Designing an antibody Fv against a DUF4440 domain protein

The target is a DUF4440 domain-containing protein from Caenorhabditis: MSKEEFQKIHDEMRALKTAGKHDEFAKKFAAKDAIFMGPLHDPCNAADAAKLAGSEKMAALVKSDFNVKIDDITQLGDVVIERCTITAKLPTGDKTGWSLAVWVKEGGAWKIRNSCTTFKAPIPQQ

The starting Fv, numbered sequentially along each chain, is: VH: EVQLVQSGAEVKKPGESLKISCKGSGYTFTDYFIGWVRQMPGKGLEWMGVINPEQSKTRYSPSFQGQVTISADKSISTAYLQWSSLKASDTAMYYCARAPDTEEALLGIFGMDVWGKGTTVTVSS VL: QSVLTQPPSASGTPGQRVTISCSGSSSNIGNNYVYWYQQLPGTAPKLFIYRNNKRPSGVPDRFSGSKSGTSASLAISGLRSEDEADYYCAASDSKLLILVFGTGTKVTVL

This is the structural model for those sequences.
């Protein structure tokens, strides 16, 4: 498994997201029983993640100029652990985050079994 | 102690320029947005806009776009609100307040947690 | 120009429960967190409720917030004379990418 292979996957994922094809994104890249974790929502399945991505709530993030840089790929048998740096360009400036994804092979294709995304933020003060 | 210290009251004439300040202390200034809020005499709160001091990016309410300039100098932990030509209708109390640069900012959420005491601006002939 | 609608006033006697409504739209209250601010006469606003129903340290537990659909509510149980103030709701608006305040409610303790 190479960074080039995963970069092609990320390019296709971005193309589907940009086109608003969130259901197709989920069908193509979510493993059975996949759980997606991220800011400001409870962990959710692929269908609910697709609805959230198309929602008005996510409009600012979806409209941002969004970049994913693959920092590390570690293959442990039939499992891939992937770590990425994420940059979201918002009207109020760039916001940097990170993701950790666990990929599995289903039907000959790599699919996300779990992902967790977080963004840099100060710890709330009393 | 987290504090936002605003500059003193101003008495001005129409047509004059003005720049008021908001200095943050007791926290990492660039971890927070600074918002500006107007309160005209006897009226409610109006959100004017916000600045990201780390990146000097601003977002204005449509009602205030082109009417004021919001800026910051992160080297002295200070945000500014500026008019090039004051009007009598600018007479108001002006508050600065900070908003955490949390994951909520991804959704355009700018809830303000600490407020300055305000700067009174009076514009009269 | 979105604004959140609040009743202009509310009143009660000491010990009573007072409720303040805040009405908005799907693009603000419906999709985003609601904040409540108390403004005592002659002072700056103070954050009393964040994320719909959370209280910062130092805010009495007799203050509670709730949200349903495109409306939010602040409740003050066990009303006290020091609660006499103006109260403002606020929420971000997802379409405009700004913060929107409510029109304000003056609470009077009789």
């Amino acid at each position: 498994m190479s960074k080039e292979e995963f970069q092609k996957i990320h390019d296709e994922m971005r193309a589907l997201k940009t086109a608003g094809k969130h259901d197709e994104f989920a069908k193509k890249f979510a493993a059975k029983d996949a759980i997606f974790m991220g800011p400001l929502h409870d962990p959710c399945n692929a269908a609910d993640a697709a609805k959230l991505a198309g929602s008005e709530k996510m409009a600012a993030l979806v409209k941002s100029d969004f970049n994913v840089k693959i920092d590390d790929i570690t293959q442990l048998g039939d499992v891939v652990i992937e770590r990425c740096t994420i940059t979201a360009k918002l009207p109020t400036g760039d916001k940097t985050g990170w993701s950790l994804a666990v990929w599995v092979k289903e039907g000959g294709a790599w699919k996300i079994r779990n992902s967790c995304t977080t963004f840099k933020a100060p710890i709330p003060q009393q | 102690e987290v504090q936002l210290v605003q500059s003193g009251a101003e008495v001005k004439k129409p047509g004059e320029s003005l720049k008021i300040s908001c200095k943050g202390s007791g926290y990492t200034f660039t971890d927070y947005f600074i918002g500006w809020v107007r309160q005209m005499p006897g009226k409610g709160l109006e959100w004017m806009g916000v600045i990201n001091p780390e990146q000097s990016k601003t977002r204005y309410s449509p009602s205030f776009q082109g009417q004021v300039t919001i800026s910051a100098d992160k080297s002295i932990s200070t945000a500014y609100l500026q008019w090039s030509s004051l009007k009598a209708s600018d007479t108001a109390m002006y508050y600065c307040a900070r908003a955490p640069d949390t994951e909520e900012a991804l959704l355009g959420i700018f809830g303000m947690d600490v407020w300055g005491k305000g700067t009174t601006v009076t514009v009269s002939s | 120009q979105s604004v959140l609608t609040q009743p202009p006033s509310a009143s009660g006697t000491p010990g009573q429960r007072v409720t303040i409504s805040c009405s908005g739209s799907s693009s603000n209250i419906g999709n985003n967190y609601v904040y409540w601010y108390q403004q005592l006469p002659g002072t700056a606003p103070k954050l009393f409720i964040y994320r719909n129903n959370k209280r910062p340290s130092g805010v009495p537990d007799r203050f509670s917030g709730s949200k349903s659909g495109t409306s939010a509510s602040l409740a003050i149980s066990g009303l006290r004379s020091e609660d006499e103030a103006d109260y403002y709701c606020a929420a971000s608006d997802s379409k405009l990418l700004i913060l929107v305040f409510g029109t304000g409610t003056k609470v009077t303790v009789l």

All structures and binding effects here are computed, not measured.

What should we expect of VH Y32I with VL Y33R/S57Y, relative to the starting design? Binding is likely much impaired. VH Y32, in CDR-H1, originally rests against target P122, while VL Y33 makes no steady contact and VL S57 only grazes target Q126. The mutant has no reliable pose. Losing an aromatic ring beside a proline could be costly, but three simultaneous replacements leave the cause open. The starting design remains the incumbent, our best so far.

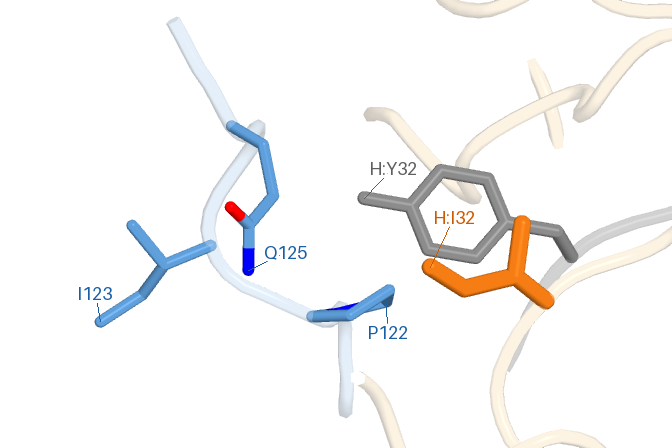
VH Y32I is shown near target P122, I123 and Q125, with the old side chain gray, the new one orange and the target's residues blue. These views use one predicted model apiece and draw its polar contacts as dashes; a bond that most other predictions lack is treated as absent in the text.

Is VH T58K/R59Q/D101E a stronger binder than the incumbent? No, it is predicted to be weaker. The two CDR-H2 positions skim the target around P91 both before and after. The clearer change is in CDR-H3, where D101 forms a salt bridge and a backbone hydrogen bond with target K95, and E101 keeps neither. Glutamate has the same charge, so its extra length may put that charge in the wrong place.

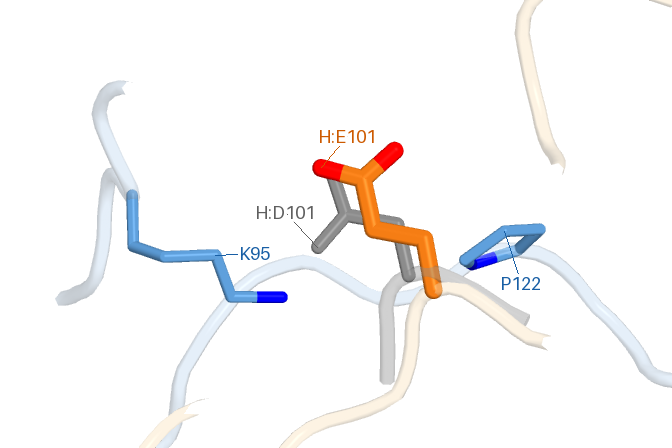
VH D101E is shown with target K95 and P122.

Does VH E104G improve the fit to the target? No, predicted binding worsens greatly, and the model cannot place the mutant with confidence. E104 only brushes target L40, so direct contacts do not explain the loss. Perhaps glycine makes CDR-H3 too flexible, or the glutamate helps hold the loop in shape.

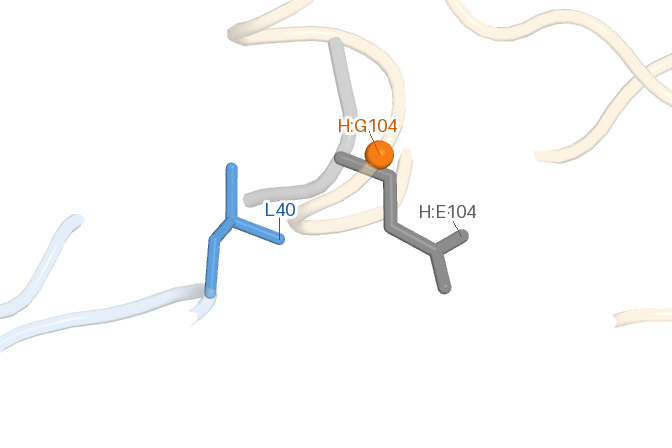
VH E104G is shown beside target L40.

Should we consider VH Y32P/D101S with VL S27T a downgrade? Yes, a large one by prediction, with no dependable pose. Proline removes the ring that lies against target P122 and constrains the CDR-H1 backbone, while serine cannot form a salt bridge with target K95. VL S27 has only a glancing contact with target E56, so the VH replacements are the likelier causes.

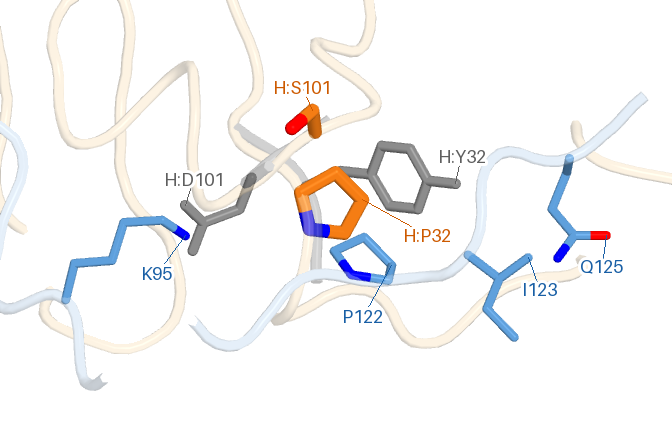
VH D101S and Y32P, laid onto the earlier design's pose, are shown with target K95, P122, I123 and Q125.

Is binding tighter, looser or the same with VH L107V? The prediction is about the same. Leucine sits against target L40, K57 and M58, and the shorter valine retains L40 and M58. Elsewhere, VL L97 gains target A60, while VH D101 loses its backbone hydrogen bond to target K95 and VH F110 leaves target T92. This greasy patch seems to accept a smaller hydrophobe, but the incumbent stays.

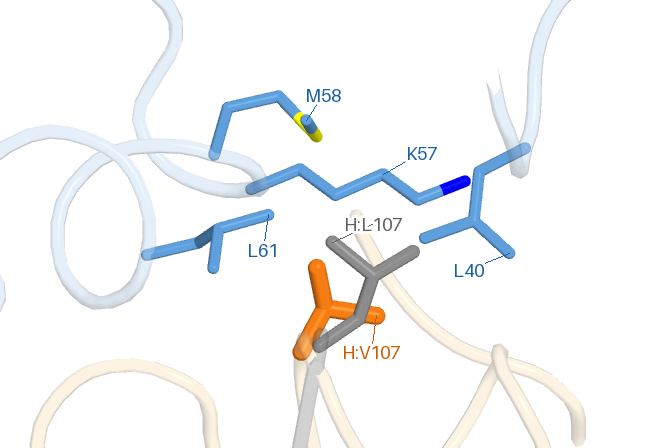
VH L107V is shown with target L40, K57, M58 and L61.

How is VH Q55H/D101S with VL S27T expected to compare with the incumbent? Binding is likely far poorer, and no pose is trustworthy. In the incumbent, VH Q55 lies along target G93 and D94 and hydrogen-bonds to the D94 backbone, which a stiffer histidine may not reach. This mutant also shares VH D101S and VL S27T with an earlier poor one, casting suspicion on the lost salt bridge without isolating it.

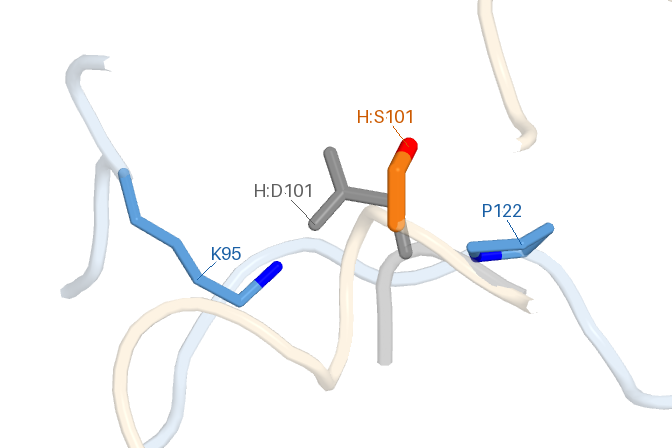
VH D101S, laid onto the earlier design's pose, is shown with target K95 and P122.

Does VH L107G bind more strongly than the incumbent? No, it is computed to be much weaker, without a settled pose. Glycine leaves no side chain to cover target L40, K57 and M58, and may loosen the loop too. Since valine is tolerated, the position seems to need some hydrophobic bulk, though not leucine specifically.

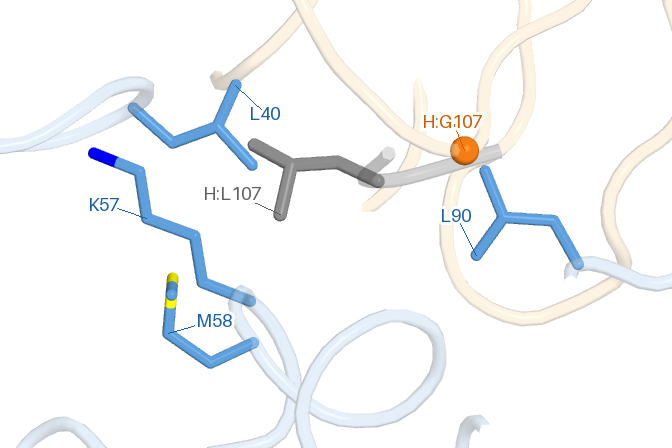
VH L107G is shown with target L40, K57, M58 and L90.

Does VH D31N/L107V with VL N31S complement the target better? Yes, predicted binding improves. VH N31 keeps the contact with target P122, and V107 covers target L40, K57 and M58. VL S31 stays against target K57 but gives up target E56, which now hydrogen-bonds to VL S26. VH T28 gains a hydrogen bond to target Q125 and VH D101 settles against P122, although VH D101 and T102 lose their backbone bonds to target K95. L107V alone is neutral, so the gain probably involves one or both of the other replacements. All three carry forward in the new incumbent.

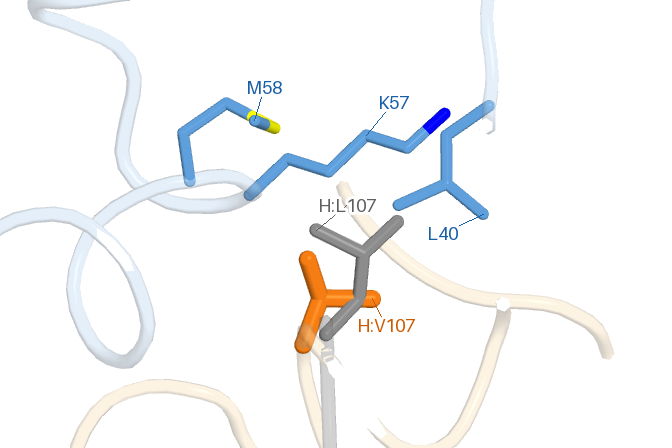
VH L107V is shown with target L40, K57 and M58.

Is VH A99S/T102S with VL L97Y a step down? No, it is a predicted upgrade. VH position 99 has no steady target contact either way, and position 102 still just skims target K95 and A121. In CDR-L3, leucine touches target A60, whereas tyrosine spans A60, P91 and T92. VH K57 also gains target P91. A broad ring bridging the target's helix and its proline-bearing loop is a plausible source of the gain, though it is not tested alone. All three replacements join the incumbent.

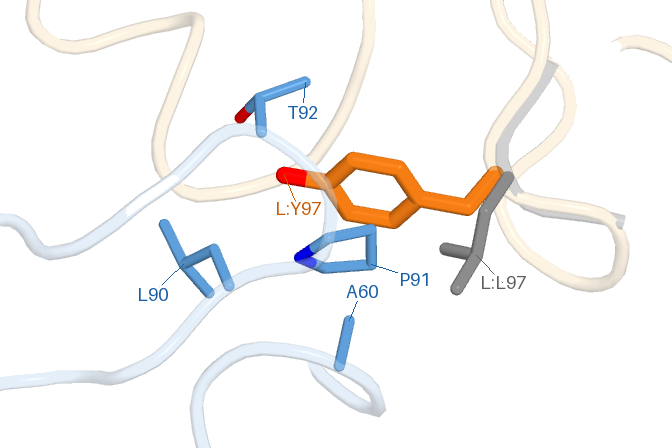
VL L97Y is shown with target A60, L90, P91 and T92.

What is the verdict on VH Y27K/A105N with VL S94Y: tighter, looser or the same? Much looser, by computation. All three positions start with only faint contacts. VL Y94 now presses on target E56, K57 and A60, VH K27 lies against target Q125, and VH N105 shifts from near target L90 and T92 toward L40. New polar contacts appear too, including a salt bridge from VL K95 to target E56. However, VH T28 loses its hydrogen bonds to Q125 and VH Q55 its packing on target D94. The contacts do not readily explain so large a drop, and adding them is no guarantee of a better design.

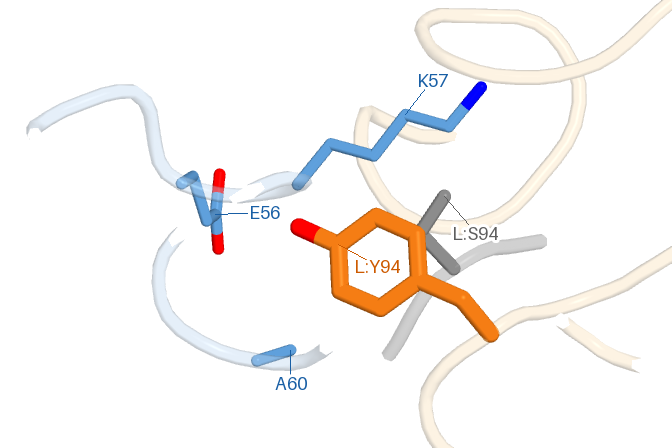
VL S94Y is shown with target E56, K57 and A60.

What outcome do we expect from VH D101M/L106F with VL S26N? Binding is likely much reduced. Methionine stays against target P122 but has no charge to pair with target K95. VH L106 nestles among target P39, L40, L61, K95 and F119, whereas phenylalanine keeps only K95 and F119 and picks up L90, suggesting that a flat ring fits this pocket poorly. VL N26 lacks the serine's hydrogen bond to target E56, and VH V107 loses target M58. Any of these losses could contribute.

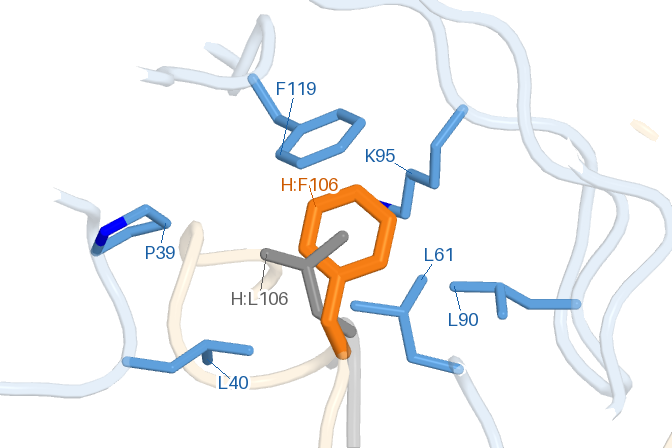
VH L106F is shown with target P39, L40, L61, L90, K95 and F119.

Is VL S26T/S27H/S94A a stronger binder than the incumbent? No, it is predicted to be equivalent. The hydrogen bond to target E56 passes from VL position 26 to the new H27, while VL A94 rests against E56 and VH V2 gains target Q126. The target glutamate appears to accept different partners, and the incumbent is retained.

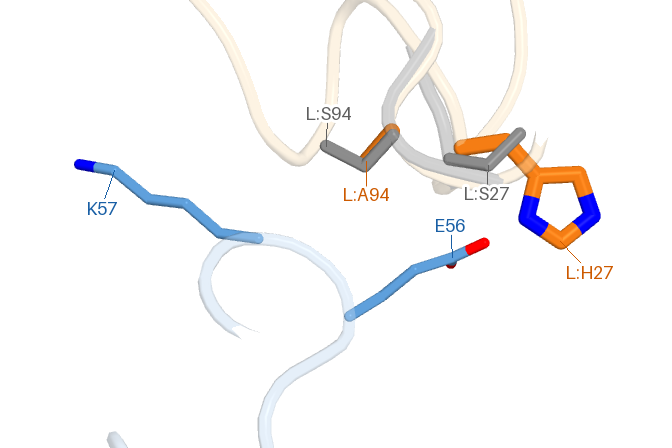
VL S94A and S27H are shown with target E56 and K57.

Does VH F110D improve the interface? Yes, modelled binding improves. By now this CDR-H3 phenylalanine has no steady target contact, and neither does the aspartate. VH V2 gains target Q126 and VH K57 loses target P91, which hardly explains the result. An indirect effect on loop shape or charge is possible. F110D enters the incumbent.

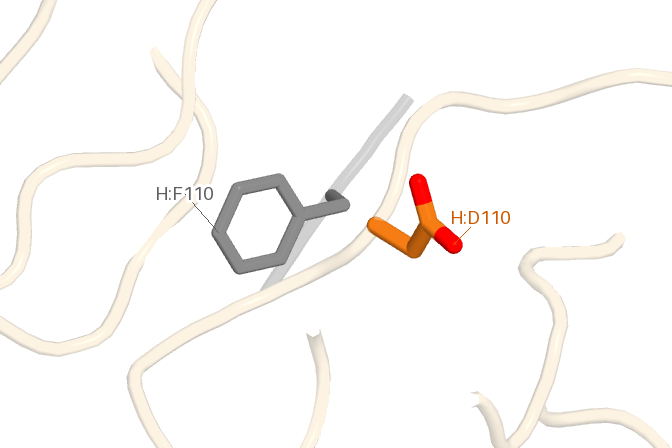
VH F110D is shown, with no target residue close enough to be drawn.

Would VH N31S/S102Y with VL Y97V count as a downgrade? Yes, the predicted loss is large. VH S31 still meets target P122, and VH Y102 reaches target P124. But VL V97 holds only target P91, giving up the tyrosine's contacts with A60 and T92. VH T28 and R98 also lose hydrogen bonds to target Q125, and VH V2 leaves Q126. The smaller VL side chain may span too little, or the bulky VH Y102 may displace the target's tail.

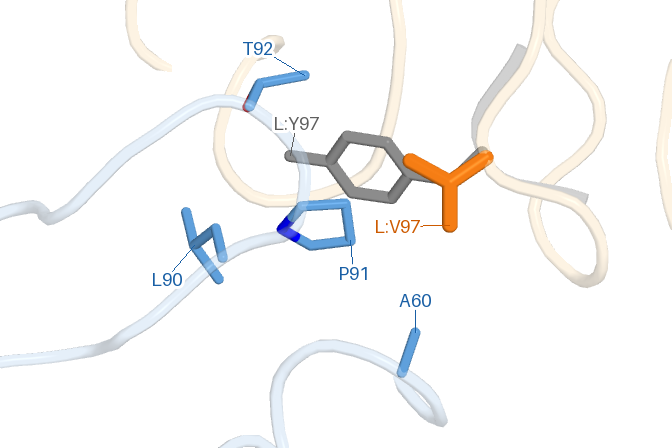
VL Y97V is shown with target A60, L90, P91 and T92.

Tighter, looser or unchanged with VH R59F/D101G/V107Q? The model says far looser. F59 lies against target P91, as arginine does. G101 makes a backbone hydrogen bond to target K95 but forfeits the salt bridge and the P122 contact. Q107 keeps target L40 and K57 but loses M58, and its polar amide probably suits this greasy patch poorly. CDR-H1 contacts with target Q125 fall away as well, so the blame cannot be assigned to one replacement.

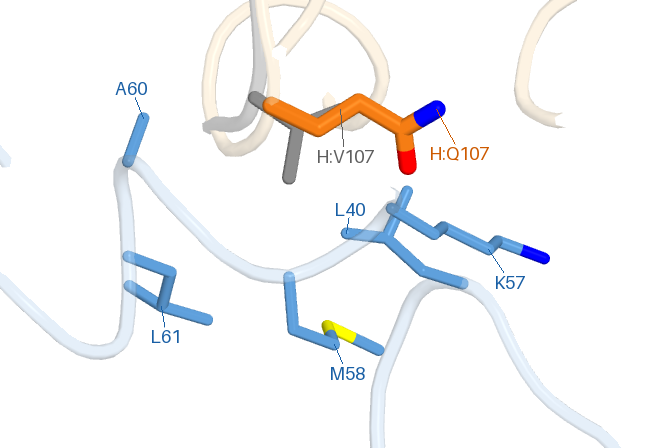
VH V107Q is shown with target L40, K57, M58, A60 and L61.

How should VH D101R with VL S31H/Y97D fare against the incumbent? Binding is likely severely impaired, and no convincing pose emerges. Arginine would put a positive charge beside target K95, histidine could crowd target K57, and aspartate substitutes a small charged group for the ring spanning target A60, P91 and T92. Each is a plausible cause, and the incumbent stands.

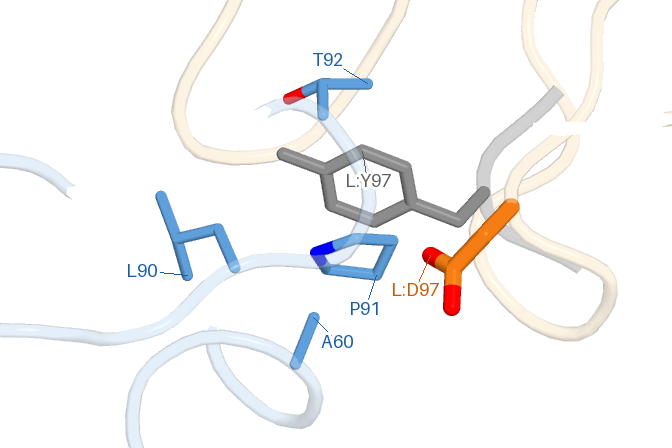
VL Y97D is shown with target A60, L90, P91 and T92.

The best design overall carries VH D31N/A99S/T102S/L107V/F110D and VL N31S/L97Y. It has a confidently modelled interface and is predicted to bind far better than the start: VH: EVQLVQSGAEVKKPGESLKISCKGSGYTFTNYFIGWVRQMPGKGLEWMGVINPEQSKTRYSPSFQGQVTISADKSISTAYLQWSSLKASDTAMYYCARSPDSEEALVGIDGMDVWGKGTTVTVSS VL: QSVLTQPPSASGTPGQRVTISCSGSSSNIGSNYVYWYQQLPGTAPKLFIYRNNKRPSGVPDRFSGSKSGTSASLAISGLRSEDEADYYCAASDSKLYILVFGTGTKVTVL

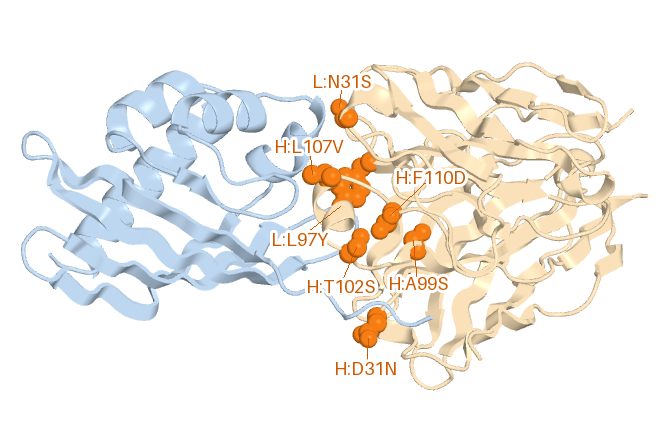
The final complex is shown with the target pale blue, the binder pale orange and the side chains that differ from the start as orange spheres.

What, then, does this target want from a binder? The predictions favor a CDR-H3 with aspartate at VH 101 to pair with target K95, leucine at VH 106 among target P39, L40, L61 and F119, and valine or leucine at VH 107 against target L40, K57 and M58. They also favor aspartate over phenylalanine at VH 110, for reasons the contacts leave unclear.

Around that core, the preferred design uses tyrosine at VL 97 across target A60, P91 and T92, and VH N52 and Q55 to hydrogen-bond to the target backbone at T92 and D94. VH T28, Y32 and R98 hold target Q125, and CDR-L1 offers a hydrogen-bond donor to target E56.

The predictions argue most directly against glycine at VH 104 or 107. They also discourage replacing VH D101 or Y32, enlarging VH L106, making VH 107 polar or shrinking VL Y97, though those warnings come from mutants with several replacements at once.